# Fitting a nanobody to a bacterial PIN-like protein

The nanobody in this study covered a patch where a helix lies beside a hairpin of two strands on its target, a bacterial DUF5615 family PIN-like protein. All structures and binding outcomes here were predicted in silico, not measured.

Target: MKFLIDECLSPDLVAIARRKGFYESTHITWLGLQSASDWTIVPRAVEDGYVIVTNNTTDFTSLVERETIHAGLVCLNIEPAHMSLNSQKCLFEYALEQLQGEEPINEVLDITLTDKGIRAVRYEWPSRS

Starting nanobody: QVQLVESGGGSVQAGGSLRLSCAASGSISSFYVLGWFRQAPGKEREGVAALDVKFNFPYYANSVKGRFTVSLDNAKNTVYLQMNSLKPEDTALYYCAATRSRIGLWLDPDKYDYWGQGTQVTVSA

Computed backbone of the complex, before any changes:
């Protein structure tokens, strides 16, 4: 399993993934794609077998929906008021623990800060019913 | 075998401030999450604030956001709750809690394994 960290999230998340044994994980900017549209990035990520990590749930769920098979989408829903390096790291480590080393093929793992803490929802996407 | 001991409770007029302390007998950095909870007479225990120890990331109940601050002093093995702009509805018995499990629901008391005995906070109108 390998992660592609979206450009709006810190490259420091790559270090977390690599410490957990996901050594091929990378950041959009390290692939030279910082100027590319999400429309360009998603098909490449799907073809190369990356689990995409983003804070832009709406756009990325719409884009992966077009793919027949995708390696998974991890959404870190952090409101701008709570966006920080530490909140990103905290939510990403929680997401990795929820995955337990299993690739979320054709699934979305949606991690959200709520009024009660961190909530994780995991569902098949696109929905089959 | 970790014990948590709260202190700093007392009586204060509305608009005042108090600082609660929670001292741990063992290494406080061995926990994943530290929490502050409160219970008013006739009410259920509710989460007030929590702190992810590794990332020093605080989380607050909406009722205390902007008024309360949680912090950690590793050297003193102590977590603090700074309570500003206190209101009569903040009157409660305040508890320190901790867990060695990485939990998602940080303000859920059922997720915590270690509890202090509590310290009383009374805010008069």
């Amino acid at each position: 399993m390998k992660f592609l960290i979206d450009e709006c999230l810190s490259p420091d998340l790559v270090a977390i993934a690599r410490r957990k044994g996901f050594y091929e994980s990378t950041h959009i900017t390290w692939l030279g794609l910082q100027s590319a549209s999400d429309w360009t990035i998603v098909p490449r990520a799907v073809e190369d077998g990356y689990v995409i990590v983003t804070n832009n749930t709406t756009d990325f769920t719409s884009l992966v929906e077009r793919e027949t098979i995708h390696a998974g989408l991890v959404c870190l829903n952090i409101e701008p008021a709570h966006m920080s390096l530490n909140s990103q790291k905290c939510l990403f480590e929680y997401a990795l623990e929820q995955l337990q080393g299993e690739e979320p093929i054709n699934e979305v793992l949606d991690i959200t800060l709520t009024d009660k803490g961190i909530r994780a929802v995991r569902y098949e996407w696109p929905s089959r019913s | 075998q970790v014990q948590l001991v709260e202190s700093g409770g007392g009586s204060v007029q509305a608009g005042g401030s108090l600082r609660l302390s929670c001292a741990a007998s063992g290494s406080i950095s061995s926990f994943y999450v530290l929490g502050w909870f409160r219970q008013a007479p006739g009410k259920e225990r509710e989460g007030v604030a929590a702190l992810d120890v590794k990332f020093n990331f605080p989380y607050y109940a909406n009722s205390v956001k902007g008024r309360f601050t949680v912090s950690l002093d590793n050297a003193k093995n102590t977590v603090y709750l700074q309570m500003n702009s206190l209101k009569p509805e903040d009157t409660a018995l305040y508890y320190c809690a901790a867990t060695r499990s990485r939990i998602g629901l940080w303000l859920d008391p059922d997720k915590y394994d270690y509890w202090g005995q509590g310290t009383q906070v009374t805010v008069s109108a």

The target's helix presented N86, S87, K89, C90, E93, Y94 and E97, and its hairpin ran from L113 to I118. The nanobody met them with CDR2 and CDR3. Numbering is sequential along each chain, without an antibody scheme. Every mutation was made in the nanobody, on the current lead: the best design up to that point.

## 1. Y59D+G104S+L105F+L107W

Y59 in CDR2 lay along target residues L113 to G117, hydrogen bonding to the backbone of T114 and D115. In CDR3, G104 made a backbone hydrogen bond with the target's I118, while L105 and L107 grazed the hairpin.

Together, these mutations undermined the predicted interaction, and no reliable pose emerged. An aspartate near the target's D115 may have been repelled, but no single change could be blamed.

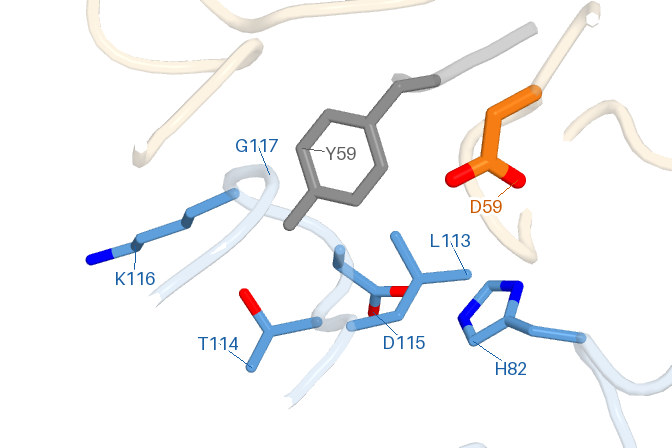
Y59D beside target residues H82 and L113 to G117, with the old side chain gray, the new one orange and the target blue. Here and below, any dashes link polar atoms that lie close in one sampled model; a bond that most other predictions lack is treated as absent in the text.

## 2. F55R

F55 in CDR2 rested against the target's K89, C90 and E93, and its backbone hydrogen bonded to N86.

Predicted binding deteriorated, leaving the nanobody's placement uncertain. Arginine could in principle pair with E93, but it may have sat poorly beside the positive K89.

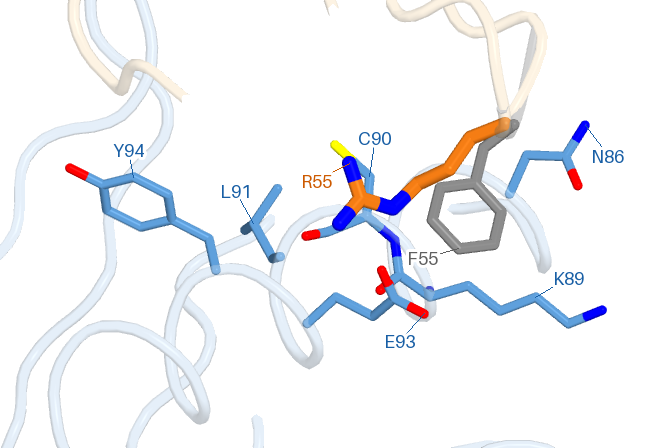
F55R, overlaid on the earlier pose, with target residues N86, K89, C90, E93 and Y94.

## 3. D52I

D52 in CDR2 sat against the target's C90.

This variant was a better predicted binder and became the current lead. I52 kept the C90 contact, and a hydrocarbon side chain probably suited that largely nonpolar cysteine better than a charge did. In CDR3, W106 gained the target's L113 and G117, and L107 gained a backbone hydrogen bond with K116. Meanwhile, F57 lost touch with L113, and R102 with Y94.

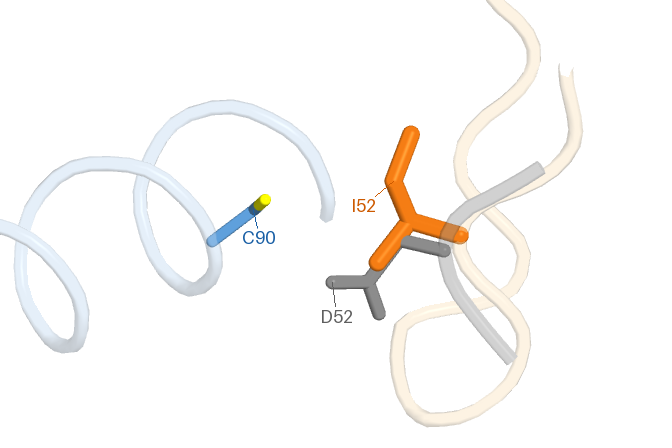
D52I beside the target's C90.

## 4. F55S

F55 still lay across the target's K89, C90 and E93, with its backbone bonded to N86.

The computed verdict was strongly unfavorable, with no dependable pose. In this lead, the loop may have relied on the ring to settle against the helix.

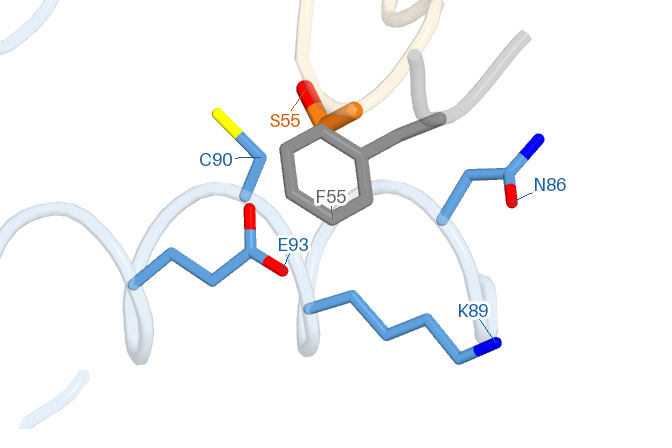
F55S with target residues N86, K89, C90 and E93.

## 5. Y32W+I52W+R102V+L107N

Y32 in CDR1 brushed the target's C90, and I52 pressed against it. R102 formed a salt bridge with E93 and touched E97, while L107 contacted and backbone-bonded to K116.

The four mutations severely weakened the modelled interaction, and the pose was unresolved. Two new tryptophans near C90 might have crowded the interface, though neither was tested alone.

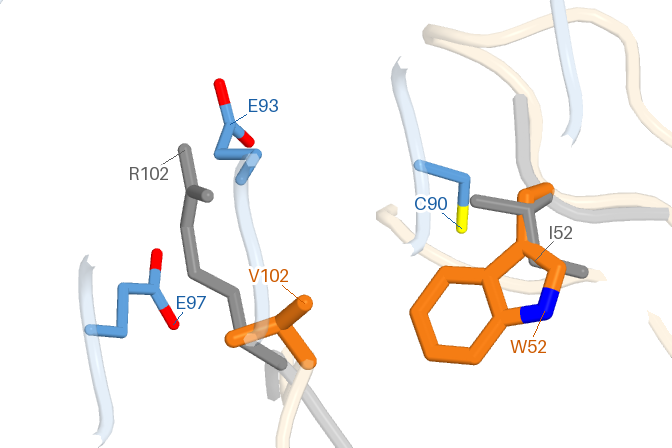
R102V and I52W, overlaid on the earlier pose, with target residues C90, E93 and E97.

## 6. I52L

I52's only target partner was C90.

Predicted binding fell sharply, and no convincing pose remained. Leucine matches isoleucine in size but branches one carbon farther from the backbone, so shape seemed to matter as well as hydrophobicity.

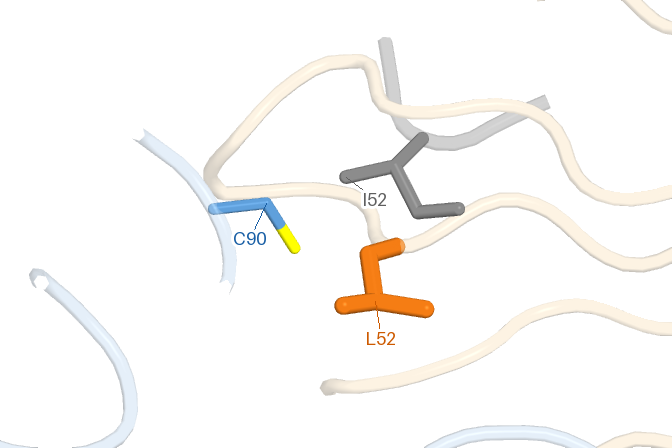
I52L beside the target's C90.

## 7. W106N

W106 in CDR3 touched the target's C90, L113, G117 and I118, and made a backbone hydrogen bond with K116.

The variant was predicted to be a far worse binder, with no settled position on the target. A small, polar asparagine probably could not replace the broad ring that bridged helix and hairpin.

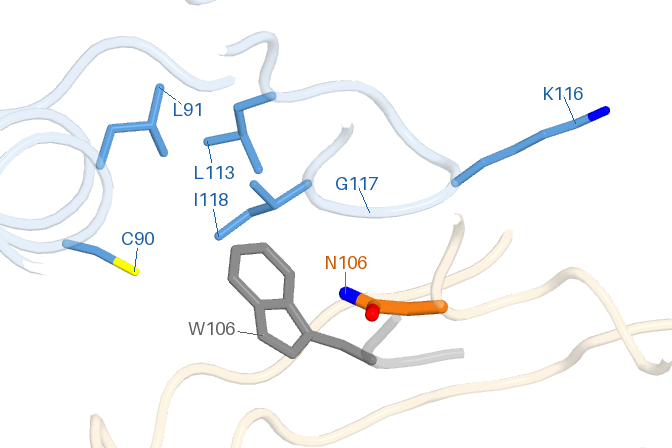
W106N with target residues C90, L91, L113 and K116 to I118.

## 8. F55T

The lead retained F55, with its ring on the target's K89, C90 and E93 and its backbone bond to N86.

The prediction was heavily against this change, and the pose was unreliable. Like serine, threonine may have offered too little surface to stand in for the ring in this background.

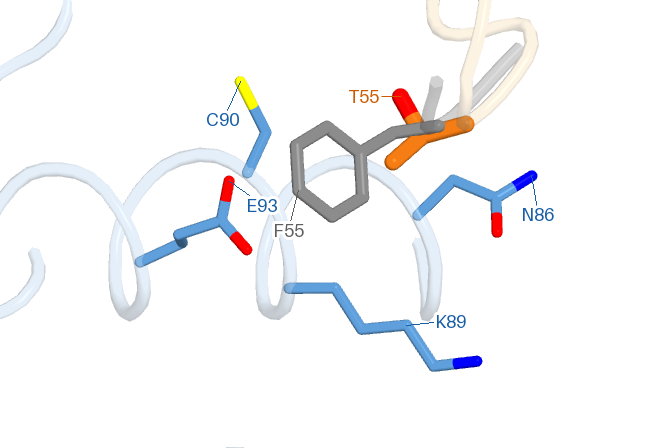
F55T, overlaid on the earlier pose, with target residues N86, K89, C90 and E93.

## 9. K54T+F55Y+P58V+R102I

K54 and R102 each formed a salt bridge with the target's E93, and R102 also touched E97. F55 lay on the helix, while P58 had no lasting target contact.

This set reinforced the predicted interaction and became the current lead. Y55 kept the old ring's contacts, reached the target's I16 and hydrogen bonded to E93. I102 rested against E93, while T54 and V58 made no consistent contact. Both salt bridges were evidently dispensable here, perhaps because exposed ion pairs gain little over contact with water. No one mutation could be given the credit.

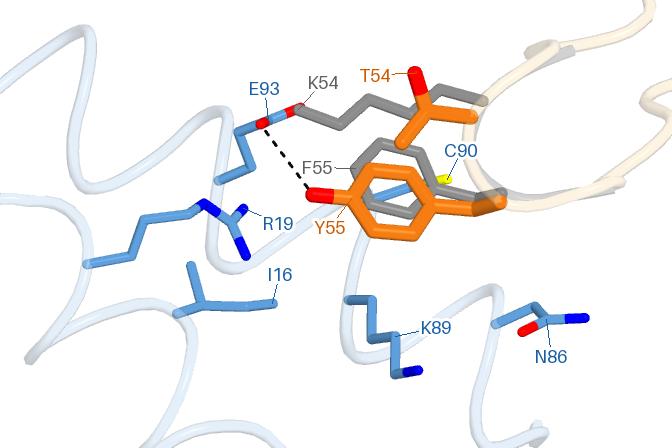
F55Y and K54T with target residues I16, R19, N86, K89, C90 and E93.

## 10. L105R

L105 in CDR3 only skimmed the target's K116 and I118.

Modelled binding declined. R105 lay against K116, and repulsion between the two positive charges was the likely cost.

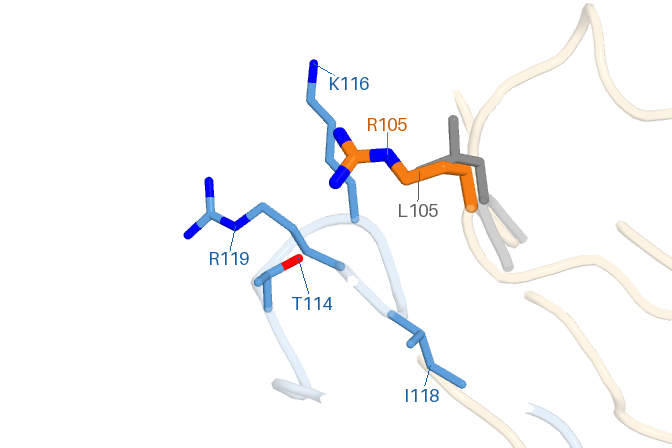
L105R with target residues T114, K116, I118 and R119.

## 11. Y55S

Y55 touched the target's I16, K89, C90 and E93, with hydrogen bonds to E93 and, through its backbone, N86.

The serine variant was predicted to bind better and took over as the current lead. S55 touched only K89 and C90, but its neighbors gained contacts: T54 hydrogen bonded to E93, N56's backbone bonded to N86, and F57 regained L113.

Serine here had fared very badly in variant 4, before K54T, P58V and R102I arrived. With those in place, removing the ring apparently let CDR2 settle differently against the helix.

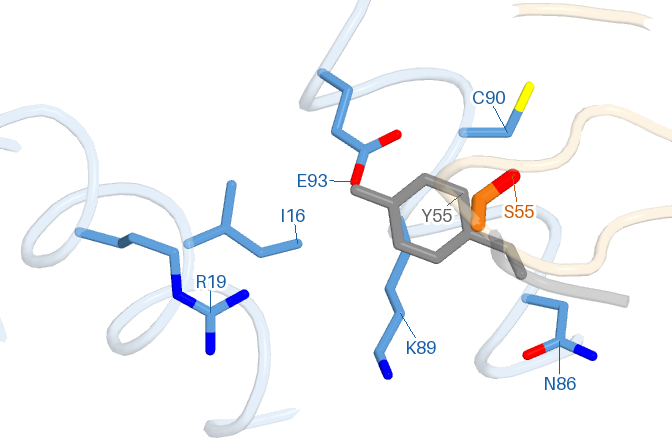
Y55S with target residues I16, R19, N86, K89, C90 and E93.

## 12. T54K

T54 was hydrogen bonded to the target's E93.

The computed effect of restoring lysine was unfavorable. K54 touched E93 without forming a salt bridge and came close to the target's K20. It had been near R19 in the starting design, so this spot probably suited a neutral group better than another positive charge.

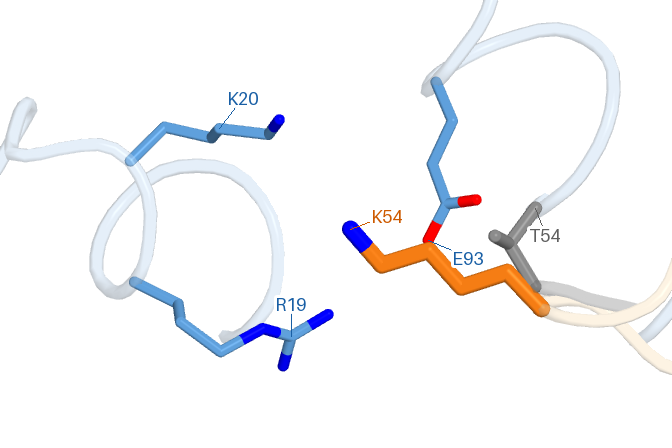
T54K with target residues R19, K20 and E93.

## 13. Y32R+S55E+F57Y+Y59W

Y32 grazed the target's Y94, S55 touched K89 and C90, and F57 covered N86, S87, C90 and L113. Y59 contacted L113 and D115 and hydrogen bonded to the backbone of T114 and D115.

These mutations badly undermined the predicted interaction. R32 had no stable partner, E55 lay against the like-charged E93, and T54's hydrogen bond disappeared. Y57 lost L113, while W59 reached H82 but lost the bond to T114. Repulsion at E93 was a plausible contributor, though it was not isolated.

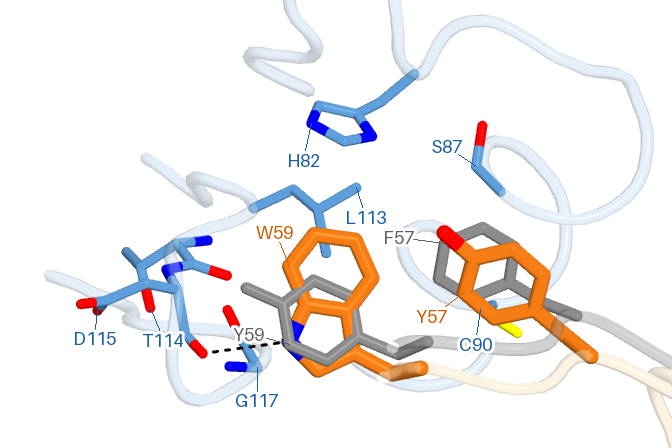
Y59W and F57Y with target residues H82, S87, C90, L113, T114, D115 and G117.

## 14. F57L

F57 in CDR2 spanned the target's N86, S87, C90 and L113.

Predicted binding dropped steeply. L57 kept only S87, suggesting that leucine lacked the reach and flat face needed to cover both helix and hairpin.

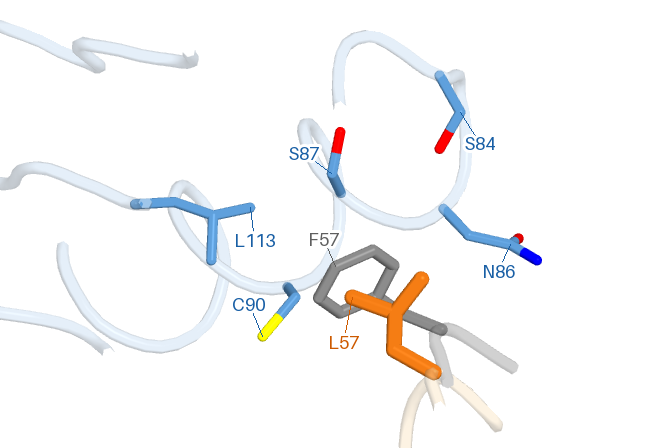
F57L with target residues S84, N86, S87, C90 and L113.

## 15. Y59L

Y59 lay against the target's L113 and D115, hydrogen bonding to the backbone of T114 and D115.

The variant was a better predicted binder and became the current lead. L59 touched D115 and K116 and made neither hydrogen bond. A compact nonpolar side chain may have fitted the turn more comfortably, but the contacts alone did not explain the gain.

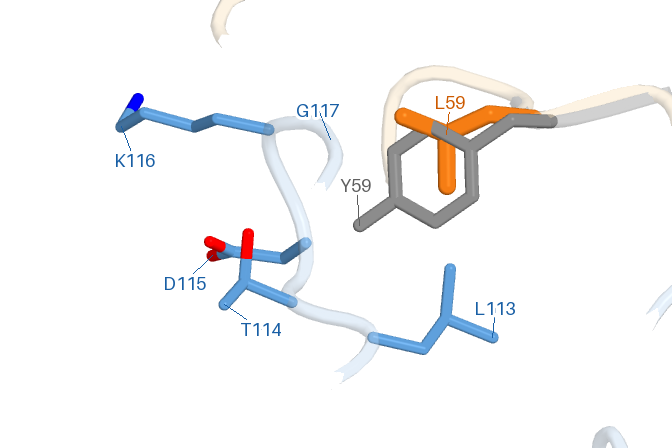
Y59L with target residues L113 to G117.

## 16. L59K

L59 rested on the target's D115 and K116.

The computed outcome was very unfavorable, and no trustworthy pose was found. Lysine might have paired with D115, but it would also have brought a positive charge near K116.

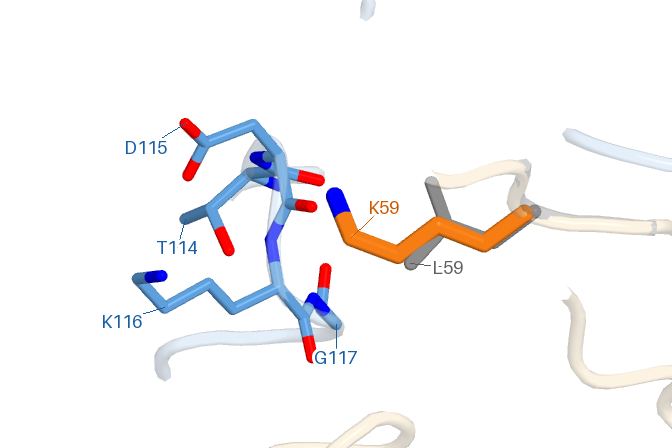
L59K, overlaid on the earlier pose, with target residues T114 to G117.

## What this target wants

The best design was variant 15, which carried D52I+K54T+F55S+P58V+Y59L+R102I. It had a confidently modelled interface and was predicted to bind far better than the starting nanobody.

Final nanobody: QVQLVESGGGSVQAGGSLRLSCAASGSISSFYVLGWFRQAPGKEREGVAALIVTSNFVLYANSVKGRFTVSLDNAKNTVYLQMNSLKPEDTALYYCAATRSIIGLWLDPDKYDYWGQGTQVTVSA

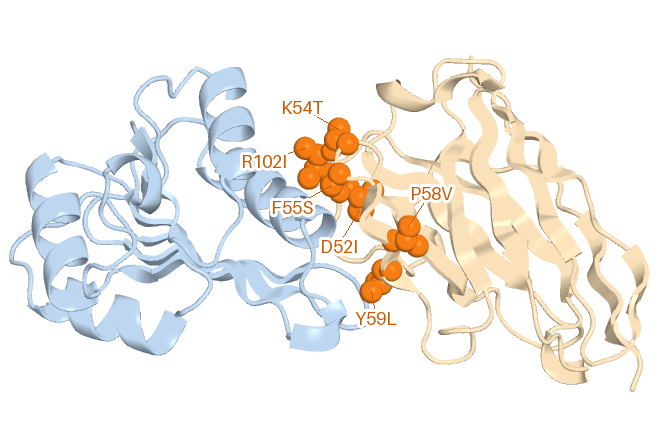
The final complex, with the target pale blue, the nanobody pale orange and side chains that differ from the start shown as orange spheres.

The predictions favored a nonpolar core around the target's C90: isoleucine at nanobody position 52, with the aromatic F57 and W106 bridging to L113. Backbone hydrogen bonds lined this core, from the nanobody's N56 to N86, W106 to K116 and G104 to I118.

At the edges, they favored neutral side chains: threonine at 54 to bond with the target's E93, and leucine at 59 against D115 and K116. Isoleucine at 102 ended up against Y94 and E97, though it was never tested alone. Position 55 depended on context, preferring a ring in the earlier leads and serine once the surrounding residues had changed.

The predictions argued against shrinking F57 or W106, swapping I52 for leucine, and placing positive charge at 54, 55, 59 or 105, all near the target's own lysines.